Biochemist: Our target is a predicted DNA-binding protein, or possibly one domain of it: MNIEEIRDFCLSLQGTTESFPFDETTLVFKVMGKMYCLMNLEGEPGVSLKNTPDKVLEMREQYDCVIEAYHMNKVHWNTVMIDHPLPDAKLREWITDSYELVVSGLTRKLREELKNIKI

The starting design is a 94-residue minibinder: QLLDVDEKTLKKIMRKFWRFLHKISSEAIQELYAVGAAYAEKHIKDPEKVELDPEQRKLVEELAKKLGLSEDDAIRFLAFFYRETFGDYYAEEQ

Computed backbone of the complex, before any changes:
Amino acid sequence: MNIEEIRDFCLSLQGTTESFPFDETTLVFKVMGKMYCLMNLEGEPGVSLKNTPDKVLEMREQYDCVIEAYHMNKVHWNTVMIDHPLPDAKLREWITDSYELVVSGLTRKLREELKNIKI
Amino acid sequence: QLLDVDEKTLKKIMRKFWRFLHKISSEAIQELYAVGAAYAEKHIKDPEKVELDPEQRKLVEELAKKLGLSEDDAIRFLAFFYRETFGDYYAEEQ
Repeated sequence: MNIEEIRDFCLSLQGTTESFPFDETTLVFKVMGKMYCLMNLEGEPGVSLKNTPDKVLEMREQYDCVIEAYHMNKVHWNTVMIDHPLPDAKLREWITDSYELVVSGLTRKLREELKNIKI
Repeated sequence: QLLDVDEKTLKKIMRKFWRFLHKISSEAIQELYAVGAAYAEKHIKDPEKVELDPEQRKLVEELAKKLGLSEDDAIRFLAFFYRETFGDYYAEEQ
């Protein structure tokens, strides 16, 4: 998947917003104010995604395109190099996993508010 | 919330924070995140109760200077950032 396809997929997830909170080249996707995906628009092409600590380690062992996050904490974040071979379905799965992990950590009130956002 | 600033101020802090992370090692970044996690996980409302080893204390001091915050507010910022990036595992703070 390229940058535009990843952006479009993230924005298809309910309640997703995009912004540049850190600099002009790191595009961040949030749900209810919580980050679930960071994408480098310049330099090394990659997306940083959350998962559980065990899954993060498993992904690094199983996939050559998965490396430790540099800026984010390494316990819950991986960086997926998008210039490496990976099935599109796998990257969509991991983006969805990150989104769902963040949503599962929202308060009940915030999850209810999320459901009321029409798309 | 953990850090009481307006959105414009928070954005300036976030940008300074990101630039600071570019200047330190990956290991130093993880030490800062350990401080944020300790504060957020223990539900400590007083930064003085966060136990810091000498390396963590030095990093927090440097971070506070770069962000233009007190050391206490730098720890609150690290806890805020922890929650932004781990999801809200501590969503039930009352």

Where do they meet?

Structural biologist: Binder helix 1 lies against target F22, D23 and H71, and helix 2 follows the target loop from Y70 to K74. Helix 4 reaches target K34, M35, K50 and M72 through W77, with helix 5 at the edge. Structures and outcomes alike are computed, so a prediction, not an assay, decides each comparison.

Biochemist: The first trial is K to Y at position 11, where the helix 1 lysine grazes target F20 and P21. Would that improve our starting design?

Structural biologist: No, it's predicted to be a lateral change. Tyrosine grazes the same residues, so probably neither side chain contributes much. The start remains the incumbent, our best design so far.

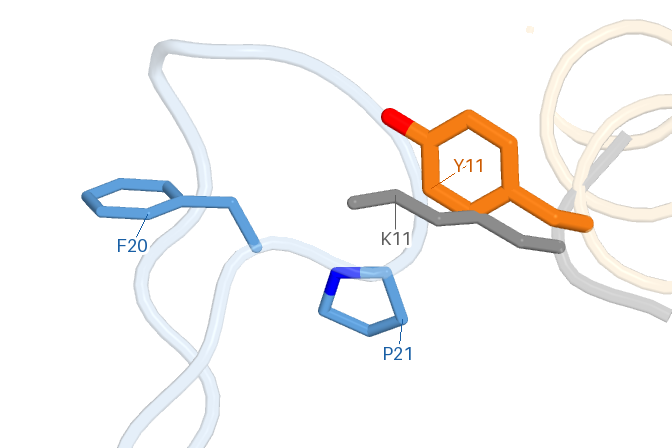
K to Y at position 11, with the old side chain gray, the new one orange, and target F20 and P21 blue. Throughout, dashed lines are the polar contacts of just the one model drawn; a bond that most other predictions lack is treated as absent in the text.

Biochemist: Next come R to M at position 15 and T to K at position 85. R15 hydrogen-bonds to the target's F20 backbone and rests against F22 and D23. T85 touches target M72, and its backbone bonds to K50 and W77. Is affinity gained or lost?

Structural biologist: Predicted affinity falls sharply. The variant cannot be placed reliably, so contacts can't tell us which mutation is responsible.

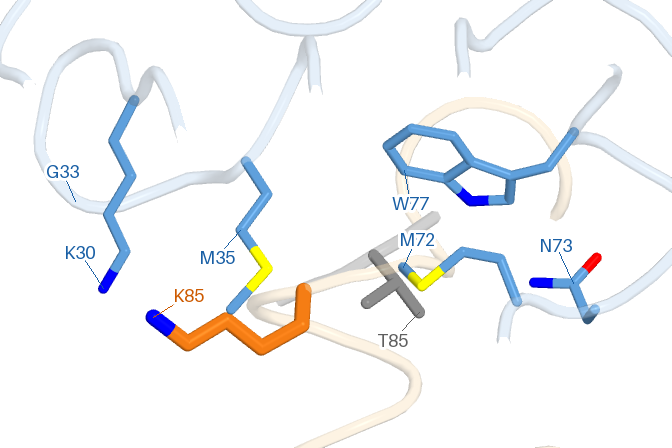
T to K at position 85, overlaid on the earlier pose, near target M35, M72 and W77.

Biochemist: Take H to N at position 22, where the helix 1 histidine presses against target H71 and hydrogen-bonds to it. Does this variant bind less well?

Structural biologist: No, it's predicted to bind better, and becomes the incumbent. Asparagine keeps the hydrogen bond without the packing, although binder Q30 loses its bond to the target's M72 backbone. A compact amide may fit beside H71 more easily than a second ring.

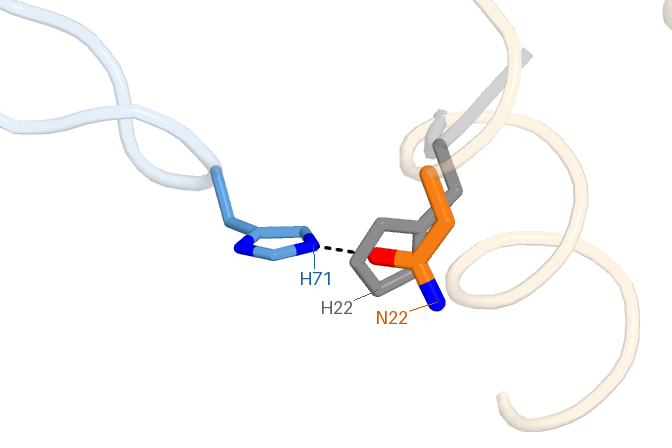
H to N at position 22, beside target H71.

Biochemist: In helix 2, S26 touches target Y70 and hydrogen-bonds to K74. Does S to I at position 26 tighten binding?

Structural biologist: No, modelled binding is weaker, so serine stays. Isoleucine still meets Y70, and binder Q30 regains its lost bond, but a hydrocarbon cannot hydrogen-bond to K74, which may explain the decline.

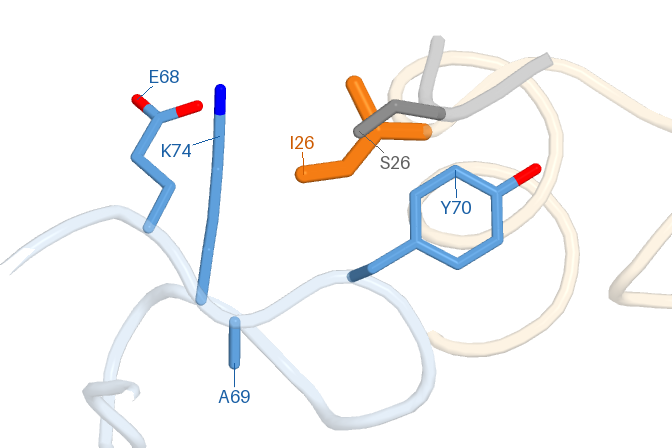
S to I at position 26, near target Y70 and K74.

Biochemist: Now W to N at position 18 with E to N at position 92. W18 nestles among target F22, L38, H71 and M72 and hydrogen-bonds to D23. E92 touches target T107 and forms a salt bridge and hydrogen bond with R108. Would this improve the incumbent?

Structural biologist: No, the prediction is a severe setback, with no dependable binding arrangement. Losing the large indole is a plausible cause, but the mutations aren't separated.

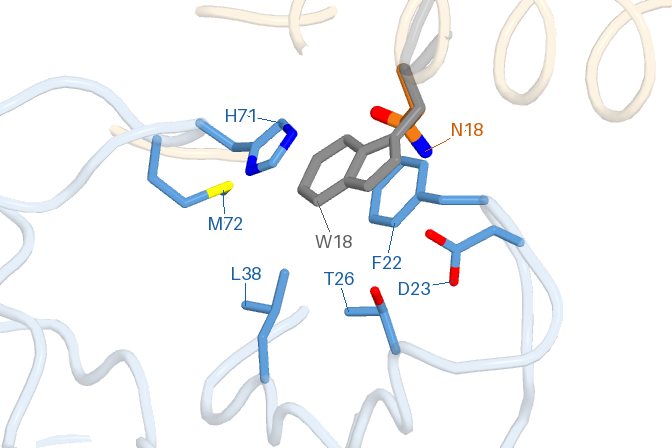
W to N at position 18, overlaid on the earlier pose, among target F22, D23, L38, H71 and M72.

Biochemist: What about W to Y at position 18 with F to T at position 81? Both original rings contact target F22 and M72. Does affinity rise or fall?

Structural biologist: It's expected to fall steeply, and the binder's placement is again uncertain. Shrinking both side chains may leave that hydrophobic patch poorly covered.

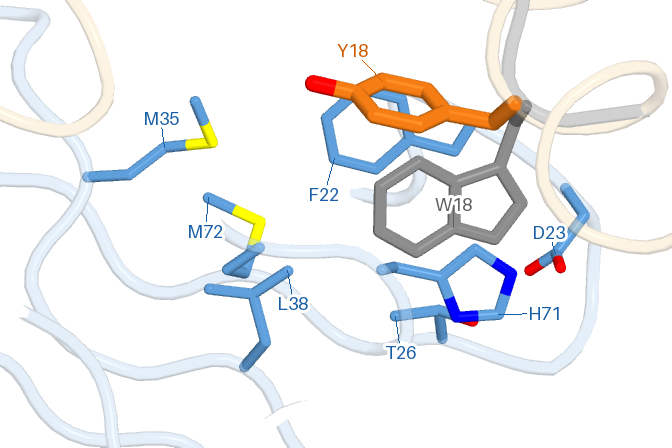
W to Y at position 18, overlaid on the earlier pose, near target F22, D23 and M72.

Biochemist: In helix 4, F86 leans on target N73 and H76. With F to E at position 86, does the design bind less well?

Structural biologist: No, computed binding is better, making this the incumbent. Glutamate keeps both contacts and adds hydrogen bonds to target H76 and W77, while the binder's R83 backbone bonds to target K34. A carboxylate probably satisfies polar groups that phenylalanine only covers.

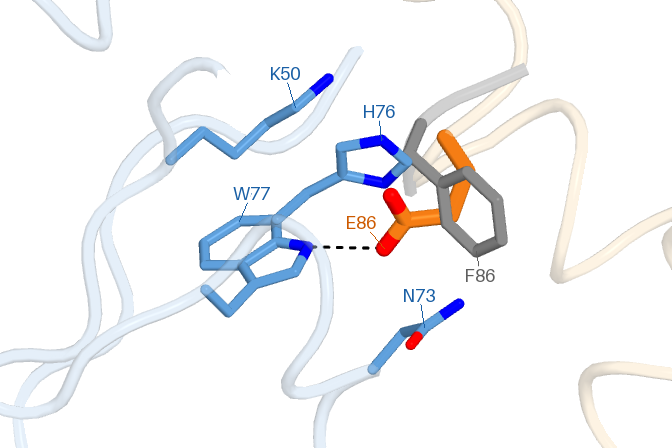
F to E at position 86, near target N73, H76 and W77.

Biochemist: Then Y to H at position 33 with E to D at position 86. E86 has those contacts, while Y33 in helix 2 lies along target H71, M72 and N73, bonding to H71's backbone. Is binding tighter?

Structural biologist: No, it's predicted to be much weaker. The binder shifts, H33 has no stable contact, and D86 forms a salt bridge with target K34 instead. Binder W18 loses its bond to target D23 and its contact with M72. Either mutation could be driving the shift.

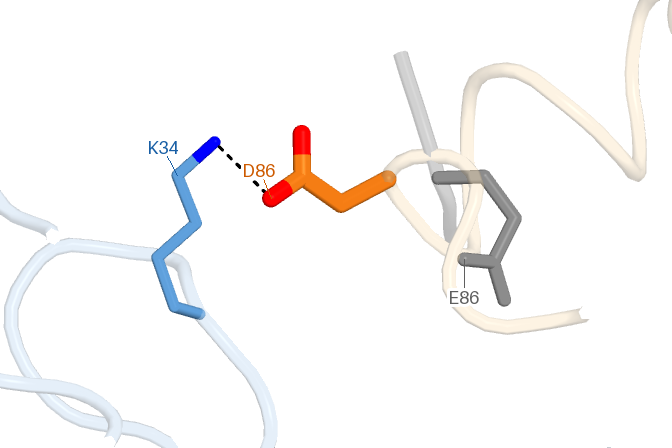
E to D at position 86, with the old binder overlaid on the new pose, near target K34.

Biochemist: Would Y to H at position 33 alone, replacing that same loop-hugging tyrosine, improve the incumbent?

Structural biologist: No, it's a lateral move in the prediction and isn't kept. Histidine bonds to the backbones of target H71 and N73, but binder I24 and I29 lose contacts with target Y70, perhaps offsetting the gain. This implicates aspartate in the previous trial, alone or with histidine. It may be too short to reach glutamate's partners.

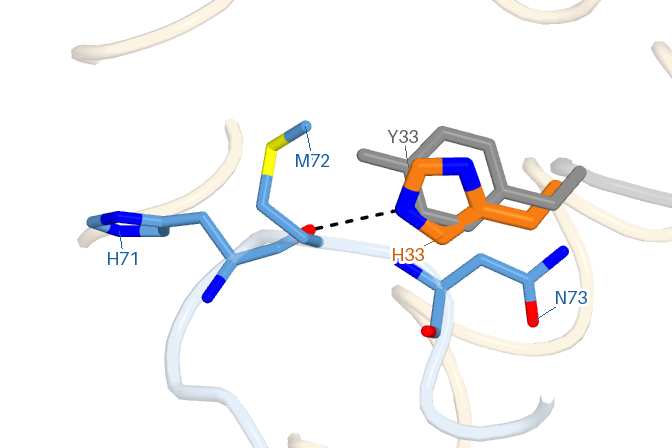
Y to H at position 33, beside target H71, M72 and N73.

Biochemist: Consider F to H at position 81 with E to A at position 84. F81 sits against target F22 and M72, while E84 now only skims target G33, K34 and M35. Is affinity gained or lost?

Structural biologist: Much of the predicted affinity is lost. H81 hardly reaches F22, and A84 only brushes K34 and M35. I suspect lost hydrophobic packing at position 81, though neither mutation is isolated.

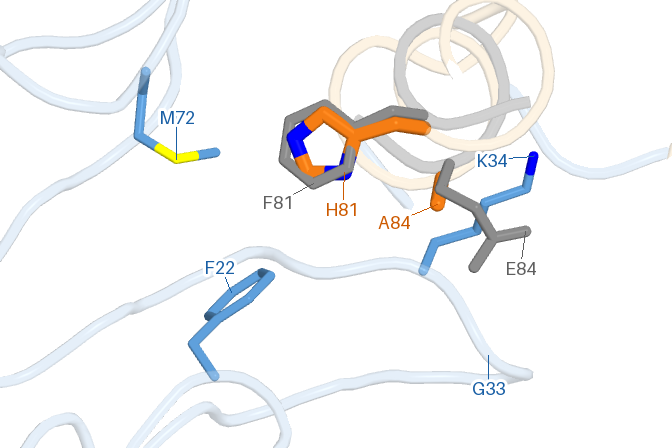
F to H at position 81 and E to A at position 84, near target F22, K34 and M72.

Biochemist: In helix 5, D88 contacts target G105, and Y90 grazes target H76. With D to S at position 88 and Y to I at position 90, does it bind less well?

Structural biologist: Yes, less well in the model. Neither replacement holds a target contact, so these peripheral interactions may matter.

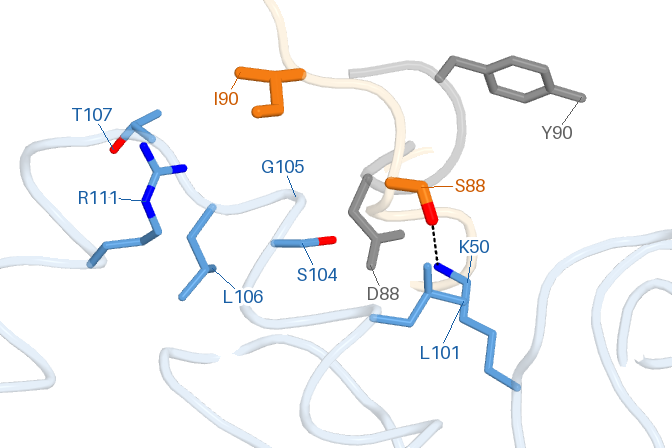
D to S at position 88 and Y to I at position 90, with target L101, G105 and T107.

Biochemist: Next, Q to K at position 30 with E to F at position 86. Q30 rests on target K74, and E86 bonds to target H76 and W77. Does this bind more tightly?

Structural biologist: No, predicted binding is weaker. Both positions keep their packing, but glutamate's hydrogen bonds vanish, as does binder R83's bond to target K34. Undoing the earlier gain could suffice, though lysine beside K74 may add repulsion.

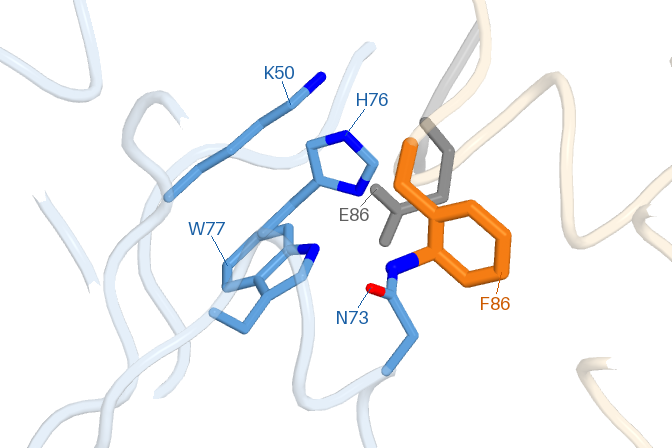
E to F at position 86, near target N73, H76 and W77.

Biochemist: Now Y to H at position 33 with E to M at position 84. Y33 lines target H71 to N73, and E84 skims target G33 to M35. Would swapping them improve the incumbent?

Structural biologist: Yes, a predicted improvement, and both carry forward. H33 again bonds to the H71 and N73 backbones. M84 packs against target M35, with a hydrogen bond between their backbones. Since histidine alone is neutral, methionine's nonpolar contact probably makes the difference, though it may need histidine alongside.

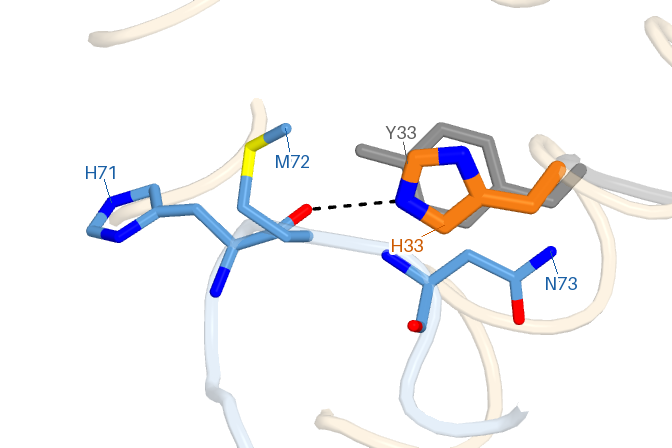
Y to H at position 33, with target H71, M72 and N73.

Biochemist: Binder Y89 now rests on target L101. Does Y to G at position 89 gain or lose affinity?

Structural biologist: Neither; computed affinity is conserved, and the incumbent stays. Glycine merely brushes target G105, suggesting the ring's contact is dispensable.

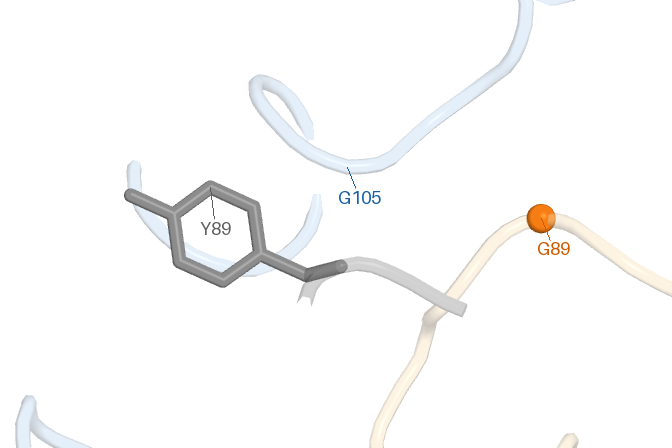
Y to G at position 89, with the old binder overlaid on the new pose, near target G105.

Biochemist: Binder E92 now only grazes target G105. With E to L at position 92, does the design bind less well?

Structural biologist: Yes, it's predicted to bind far less well. Leucine finds no lasting partner. Far away, binder L21, I24 and S26 lose contacts with target Y70, although R15 gains a salt bridge to target E24. The local contacts don't explain so large a loss.

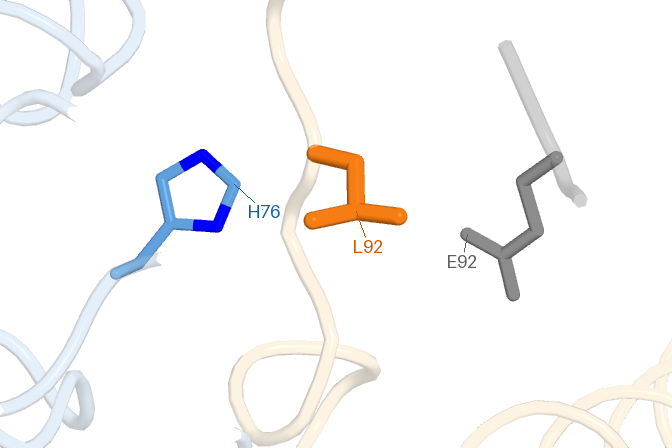
E to L at position 92, with the old binder overlaid on the new pose, and target H76.

Biochemist: And E to Q at position 93, where glutamate has no stable target contact? Is binding tighter?

Structural biologist: No, modelled binding is essentially unchanged, so glutamate stays. Glutamine has no stable contact either, so this charge probably matters little.

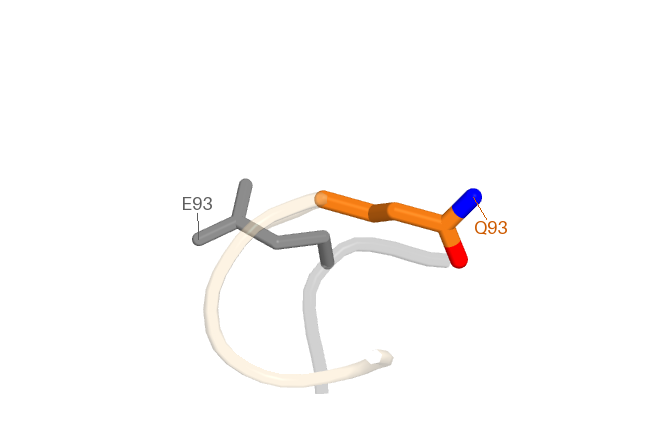
E to Q at position 93, with no target residue close enough to draw.

Biochemist: Which design is best overall?

Structural biologist: The one carrying H to N at position 22, Y to H at position 33, E to M at position 84 and F to E at position 86. Its interface is confidently modelled, and it is predicted to bind far better than the start: QLLDVDEKTLKKIMRKFWRFLNKISSEAIQELHAVGAAYAEKHIKDPEKVELDPEQRKLVEELAKKLGLSEDDAIRFLAFFYRMTEGDYYAEEQ

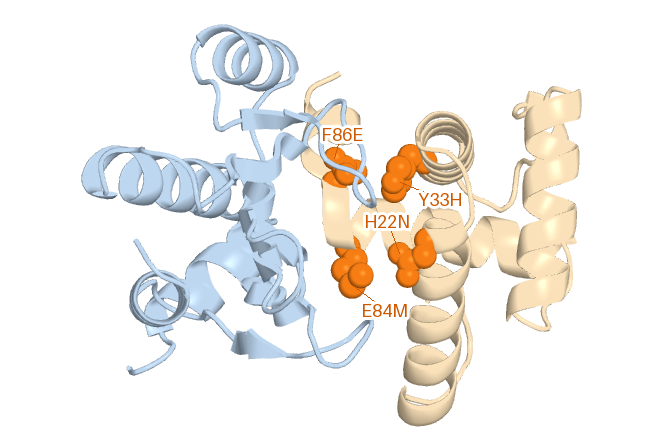
The final complex, with the target pale blue, the binder pale orange and the mutated side chains as orange spheres.

Biochemist: So what does this target want from a binder?

Structural biologist: The predictions favor large aromatics at binder positions 18 and 81, over target F22 and M72, and methionine at 84 against target M35. Along the target's Y70 to W77 stretch, they favor hydrogen-bonding side chains: asparagine at binder position 22, serine at 26, histidine or tyrosine at 33, and glutamate at 86.

They argue against isoleucine at 26, phenylalanine or probably aspartate at 86, and leucine at 92. They also support keeping binder R15, W18, Q30, F81, T85, D88 and Y90, though that evidence comes only from paired mutations. Positions 11, 89 and 93 appear tolerant of the substitutions tried.